# Mutating a minibinder against an actinomycete anti-sigma factor

The target was an anti-sigma factor from Actinomycetes, possibly a single domain of it: MASIGATSGPSASEEASKADVELRVPADRAYASVLRTTTAGLAARLDFPIDDIEDLRIAVGEACAMVLGEAVAGTDLVCRFYQQPGELTVSVTGTVDGAIEPDEDSFAWQVLTTLATSARADSSDSTFTVSLSMASSVGGP

The starting design was a 70-residue minibinder: SEEEREELYERARYVFEKMFERGLPPSEFERAARNLREYFEPYFREDGDEDEIEELERFVEYFLERARAQ

The two are predicted to dock like this:
Amino acid sequence: MASIGATSGPSASEEASKADVELRVPADRAYASVLRTTTAGLAARLDFPIDDIEDLRIAVGEACAMVLGEAVAGTDLVCRFYQQPGELTVSVTGTVDGAIEPDEDSFAWQVLTTLATSARADSSDSTFTVSLSMASSVGGP
Amino acid sequence: SEEEREELYERARYVFEKMFERGLPPSEFERAARNLREYFEPYFREDGDEDEIEELERFVEYFLERARAQ
């Protein structure tokens, strides 16, 4: 049984954890709607308020766009979902050629941090990941 | 494109309105406005359309004035 606990946001331990749902699509903006729709469906299943679902869906779309802007053509995006009572974490990982320095002063980043409870970006020489967490505005931990 | 610009303004409006709901201070609105201007900076540097520049400034100033008044 998973323990109920507060998360301070995405972390390295979450990246090492087995995702509840994992989605692999081509790194192509044609598939961004699949990520957004899946996110909304999982949030709805967790009884998130409609406004929280809309916020998260928009934020995931922006995260997807950020990763797509750096992803190597012909590779995949891997989207991972981690569910906790009243909280959903989504990570979007793309394959890149060289480490990415995310621009946390961009308007894209502003969208993520305003709409999601927390956001972070991580990069290695071959991957770029943007992660979001949403704590439901109703019945938090 | 003009469609992409309109979508950005709709998204920006949504974000600014959410910031009001959360009660963020005027300094956060100023930061967001600066970030939005920076998105357009390369466009203005190459070919500044006076109408588009003024549209962005009216949009941003509307929200900054609201933030200062709250």

Every structure and outcome here was predicted by computation, and none was measured.

The site spanned two helical stretches of the target. One carried the acidic D51, E54, D55 and E62 around the hydrophobic I58. The other offered the hydrophobic F107, V111 and L115, bordered by the polar Q110, T113 and T114 and preceded by loop residues D105 and S106. The binder met this surface with helices 1 and 2.

Each variant was made from the working design, meaning the best so far, and compared with it.

## Y14K, R31E and N35V

Binder Y14, on helix 1, hydrogen-bonded to target D55 and lay against I58 and L115. On helix 2, R31 grazed target Q110, while N35 touched S106 and F107 and hydrogen-bonded to Q110 and the D105 backbone. Probably, Y14K, R31E and N35V together left the binder holding the target far less tightly. No reliable pose emerged, so the contacts could not explain the loss.

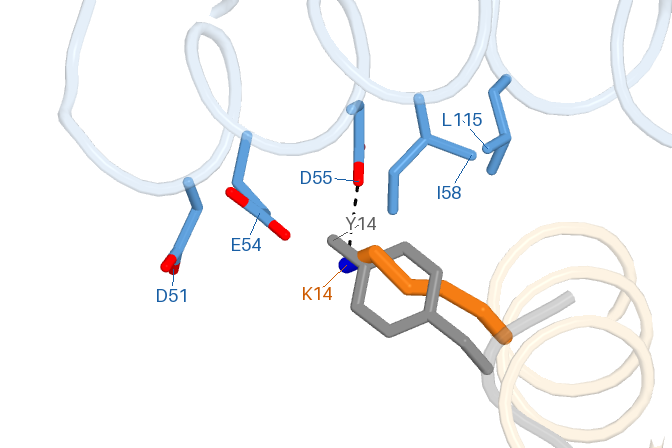
Y14K near target D51, E54, D55, I58 and L115, with the old side chain gray, the new one orange and target residues blue. In every panel, a dashed line is a polar contact in that particular model; some don't hold up in repeat predictions, and the text doesn't count them.

## K18G

Binder K18, on helix 1, formed a salt bridge with target D55 and rested on T114 and L115. With K18G in place, the binder appeared to fall far short of the working design in predicted binding. Its placement became uncertain. Glycine removes the whole side chain and tends to destabilize helices, and either effect may have mattered.

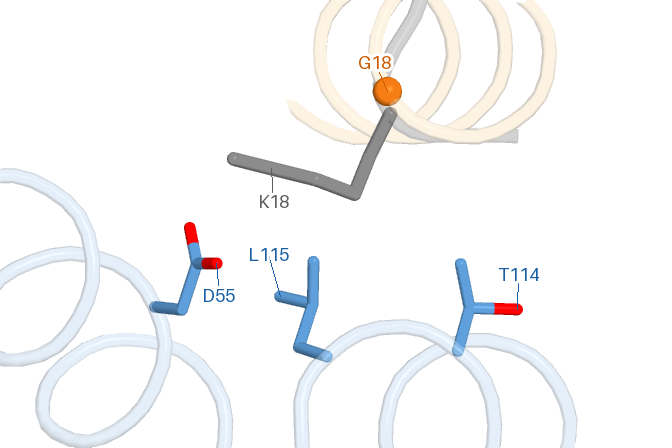
K18G laid onto the earlier design's pose, with target D55, T114 and L115.

## R5A

Binder R5, on helix 1, had no persistent target contact. The mutation evaluated was R5A, and the result was predicted to bind about as tightly as the working design. Alanine made no lasting contact either, which likely explained the tie. It was not adopted.

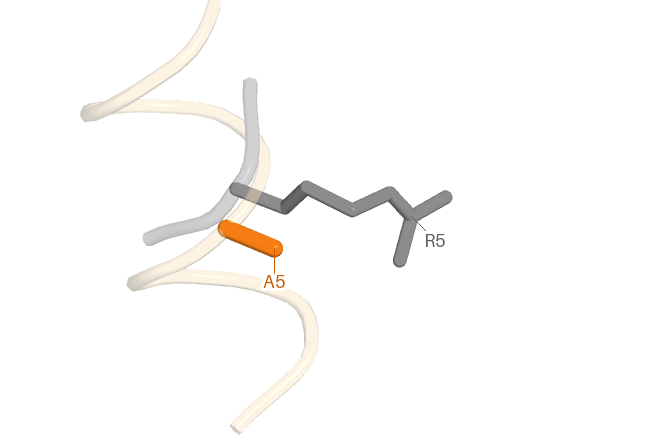
R5A, with no target residue close enough to draw.

## K18M

K18M replaced the binder lysine that paired with target D55 and touched T114 and L115. Against the working design, it lost on predicted binding, and no dependable pose was found. The loss was milder than with glycine, suggesting that a long, helix-friendly side chain helped but could not replace the charge.

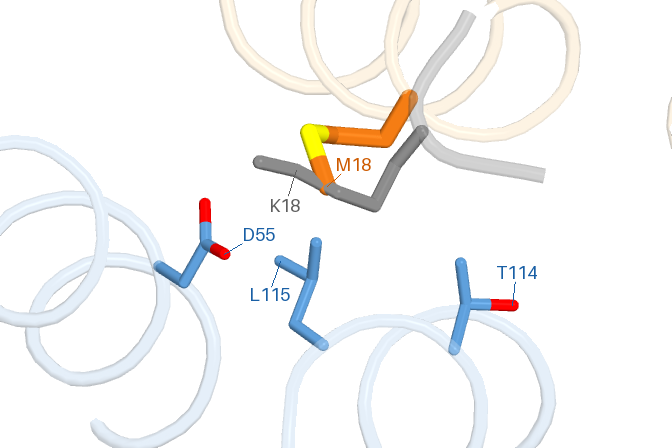
K18M beside target D55, T114 and L115.

## Y14N, A32L and N35S

Binder Y14 covered target D55, I58 and L115, A32 on helix 2 touched Q110, and N35 met D105 through F107 and Q110. If Y14N, A32L and N35S went ahead, the prediction ran, the working design would remain the better binder. L32 added target F107, S35 kept the hydrogen bonds, and R31 settled against Q110, but N14 retained only I58. Its lost contacts may have outweighed the gains, though the mutations could not be separated.

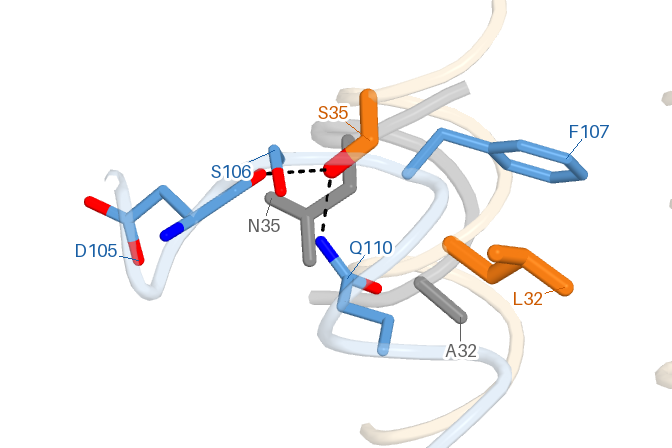
N35S and A32L with target D105, S106, F107 and Q110.

## A12I

Consider A12I, at a helix 1 alanine that sat against target F107. It hurt predicted binding badly, leaving no trustworthy pose. The bulkier, branched isoleucine probably lacked room beside the aromatic ring.

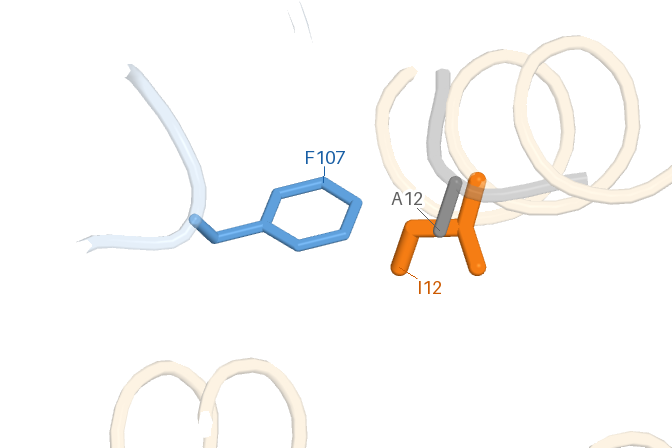
A12I beside target F107.

## L8I

Binder L8, a turn earlier, also touched target F107. L8I probably left modelled binding about as tight as before. I8 lost steady contact with the target, while binder R11 gained target V111, so the leucine's contact seemed dispensable. The starting sequence remained the working design.

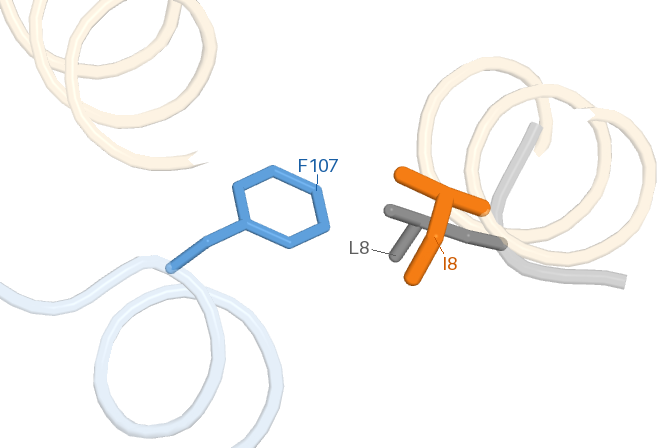
L8I with target F107.

## Y14R

Binder Y14 offered target D55 a hydrogen bond and packed against I58 and L115. With Y14R in place, the binder was predicted to outbind the working design, and the mutation was carried forward. R14 lay along target E54 and formed salt bridges with E54 and D55. Arginine's broad, charged tip likely suited this acidic cluster. The earlier lysine was also positive, but its companion mutations obscured its effect.

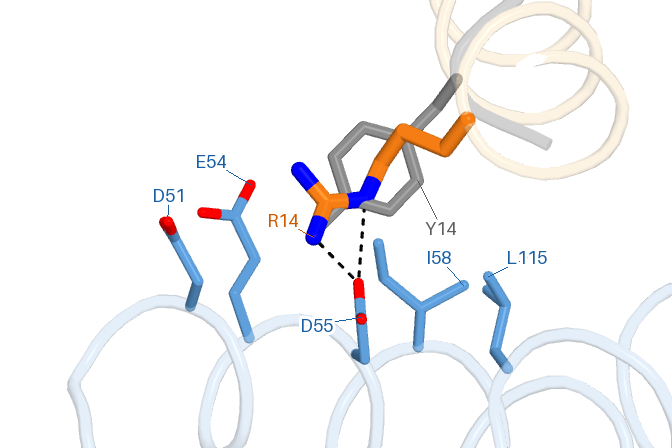
Y14R among target D51, E54, D55, I58 and L115.

## N35D and L36K

Binder N35 hydrogen-bonded to the target's D105 backbone and touched S106 and F107, and its neighbor L36 also touched F107. The pair evaluated was N35D and L36K, and it gave a far looser predicted binder than the working design. No clear pose remained. Burying charges beside F107 was plausibly costly, and target D105 may have repelled the aspartate.

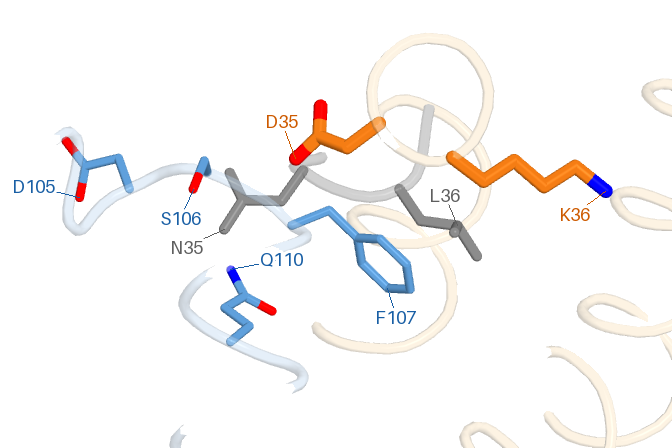
N35D and L36K with target D105, S106, F107 and Q110.

## R22L, L36E and Y39W

Binder R22, on helix 1, hydrogen-bonded to the target backbone at T113 and T114, while L36 and Y39 on helix 2 lay against F107. Against the working design, R22L, L36E and Y39W lost heavily on predicted binding. The binder could not be placed with confidence. Any of them could have contributed: leucine's side chain cannot hydrogen-bond, glutamate suits hydrophobic packing poorly, and tryptophan needs extra space.

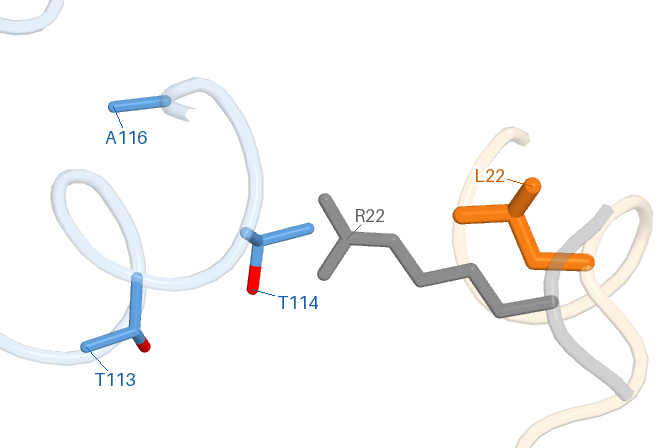
R22L laid onto the earlier design's pose, with target T113, T114 and A116.

## R22K, R31H and L36V

Binder R22 held the target backbone at T113 and T114, R31 paired with D105 and hydrogen-bonded to Q110, and L36 touched F107. If R22K, R31H and L36V went ahead, the working design was expected to stay the stronger binder. K22 kept only T114, H31 merely brushed its partners, and V36 still reached F107. Binder A32 and N35 lost target Q110 and S106, respectively, suggesting that helix 2 sat less snugly.

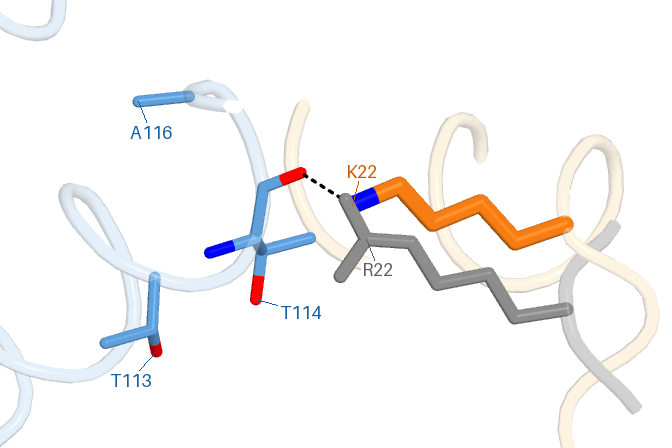
R22K near target T113, T114 and A116.

## R14Q

Take R14Q, at the binder arginine that bridged target E54 and D55. It weakened predicted binding. Q14 touched only target I58, and binder A32 lost target Q110. Because glutamine is polar but neutral, this supported charge as the source of arginine's advantage.

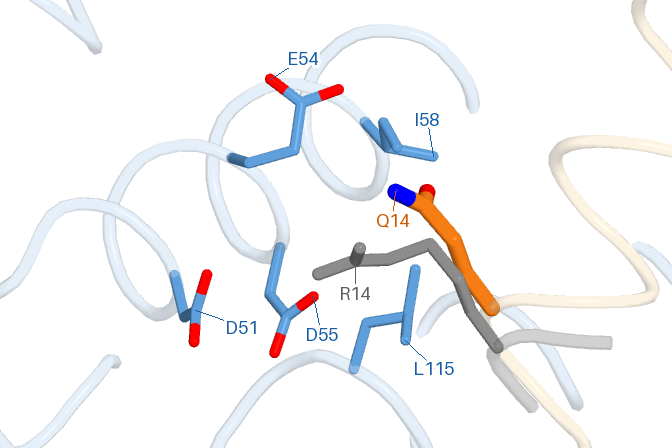
R14Q among target D51, E54, D55, I58 and L115.

## V15I, K18R and Y39H

Binder V15, on helix 1, nestled against target V111, T114 and L115, while K18 met D55 and T114, and Y39 touched F107. V15I, K18R and Y39H probably left the binder less tightly bound, by prediction. I15 kept valine's partners and R18 bridged target D52 and D55, but H39 hardly reached F107. Binder R22 and N35 also lost target T113 and S106, respectively. The added salt bridge apparently did not offset the other changes.

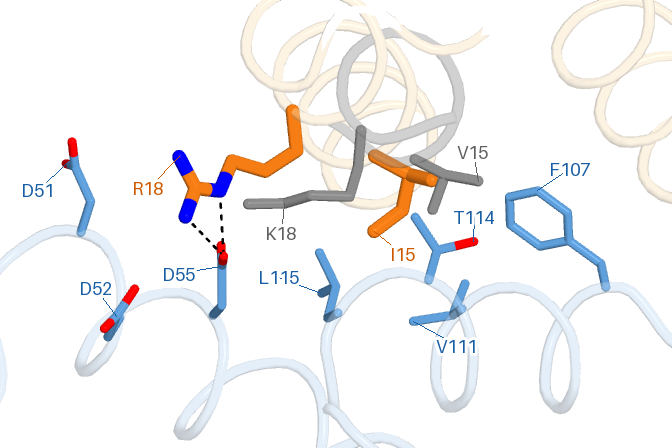
V15I and K18R with target D51, D52, D55, F107, V111, T114 and L115.

## E3R, R11K and N35A

On binder helix 1, E3 had no lasting target contact, and R11 touched target I58 and paired with E62. N35 hydrogen-bonded to the D105 backbone and touched S106 and F107. With E3R, R11K and N35A in place, the binder was predicted to outbind the working design by a wide margin, and all three were kept.

K11 preserved arginine's contacts and added target V111. A35 stayed against S106 and F107 without the hydrogen bond, and binder Y39 gained one to target E62. The smaller alanine may have let helix 2 seat better, while R3, still without steady contact, may have complemented the target's negative charge from a distance. No variant isolated these effects.

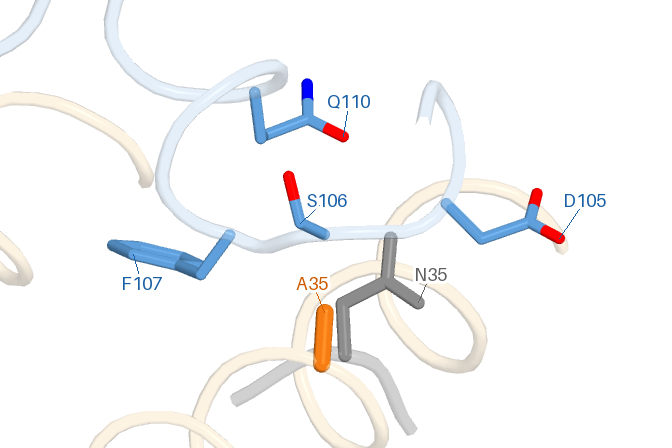
N35A with target D105, S106, F107 and Q110.

## R5I and R22K

Binder R5 lacked a steady target partner, whereas R22 now touched target T114 and hydrogen-bonded to the backbone of T113, T114 and A116. The pair evaluated was R5I and R22K, and it gave a tighter predicted binder, which became the working design. I5 found no partner, and K22 kept only the bonds to T113 and T114, so the contacts did not explain the gain. R22K had also appeared in a losing variant, a warning against judging one mutation from a group.

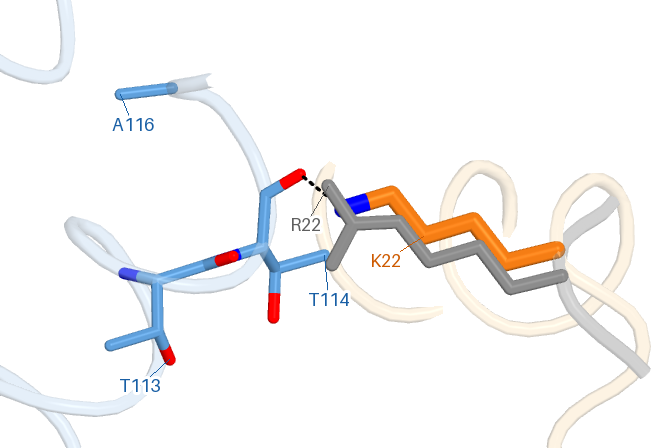
R22K beside target T113, T114 and A116.

## V15A, L36F and V60I

Binder V15 now contacted target F107, V111, T114 and L115, L36 touched F107, and V60 on helix 3 had no regular target contact. Against the working design, V15A, L36F and V60I lost badly on predicted binding and were discarded. A15 scarcely reached the target, F36 still met F107, and I60 stayed out of the interface. Binder R31 regained its salt bridge with target D105, but K22, A32 and A35 lost T113, Q110 and S106, respectively. A gap at position 15 was a plausible cause, as was crowding by F36.

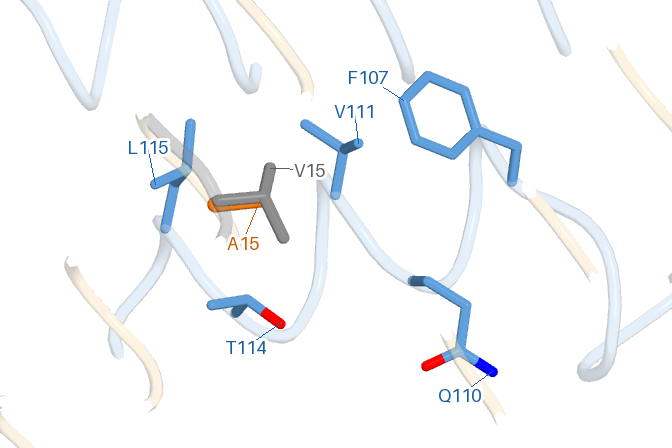
V15A with target F107, Q110, V111, T114 and L115.

## The final design and what the target wanted

The best design carried E3R, R5I, R11K, Y14R, R22K and N35A: SEREIEELYEKARRVFEKMFEKGLPPSEFERAARALREYFEPYFREDGDEDEIEELERFVEYFLERARAQ

It was predicted to bind far better than the start, with a confidently modelled interface.

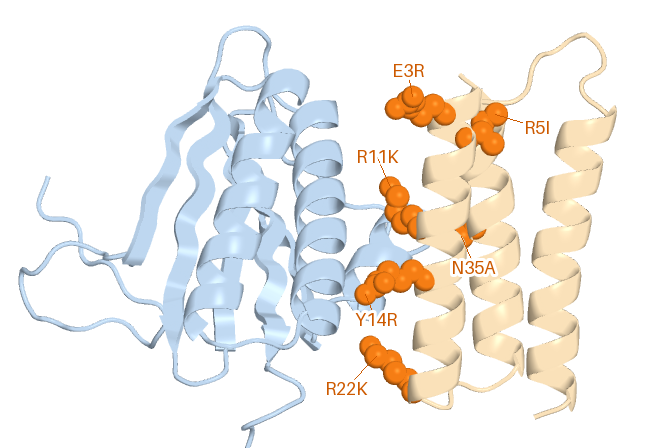
The final complex, with the target pale blue, the binder pale orange and side chains that differ from the start as orange spheres.

The predictions favored positive side chains along binder helix 1, facing the target's acids: K11 to E62, R14 to D51 and D55 while resting on E54, and K18 to D55. Further along, K22 donated hydrogen bonds to the target backbone at T113 and T114.

They also favored a close, uncharged fit around target F107, supplied by binder A12, V15, F16, A35, L36 and Y39. Small residues suited positions 12 and 35, medium hydrophobic ones suited 15 and 36, and tyrosine at 39 combined packing with a hydrogen bond to target E62. Binder R31 and A32 engaged target Q110.

The predictions argued against neutralizing R14 or K18 and against adding bulk at position 12. Less certainly, because those mutations came in groups, they disfavored shrinking V15, replacing Y39 and putting charge at position 35 or 36.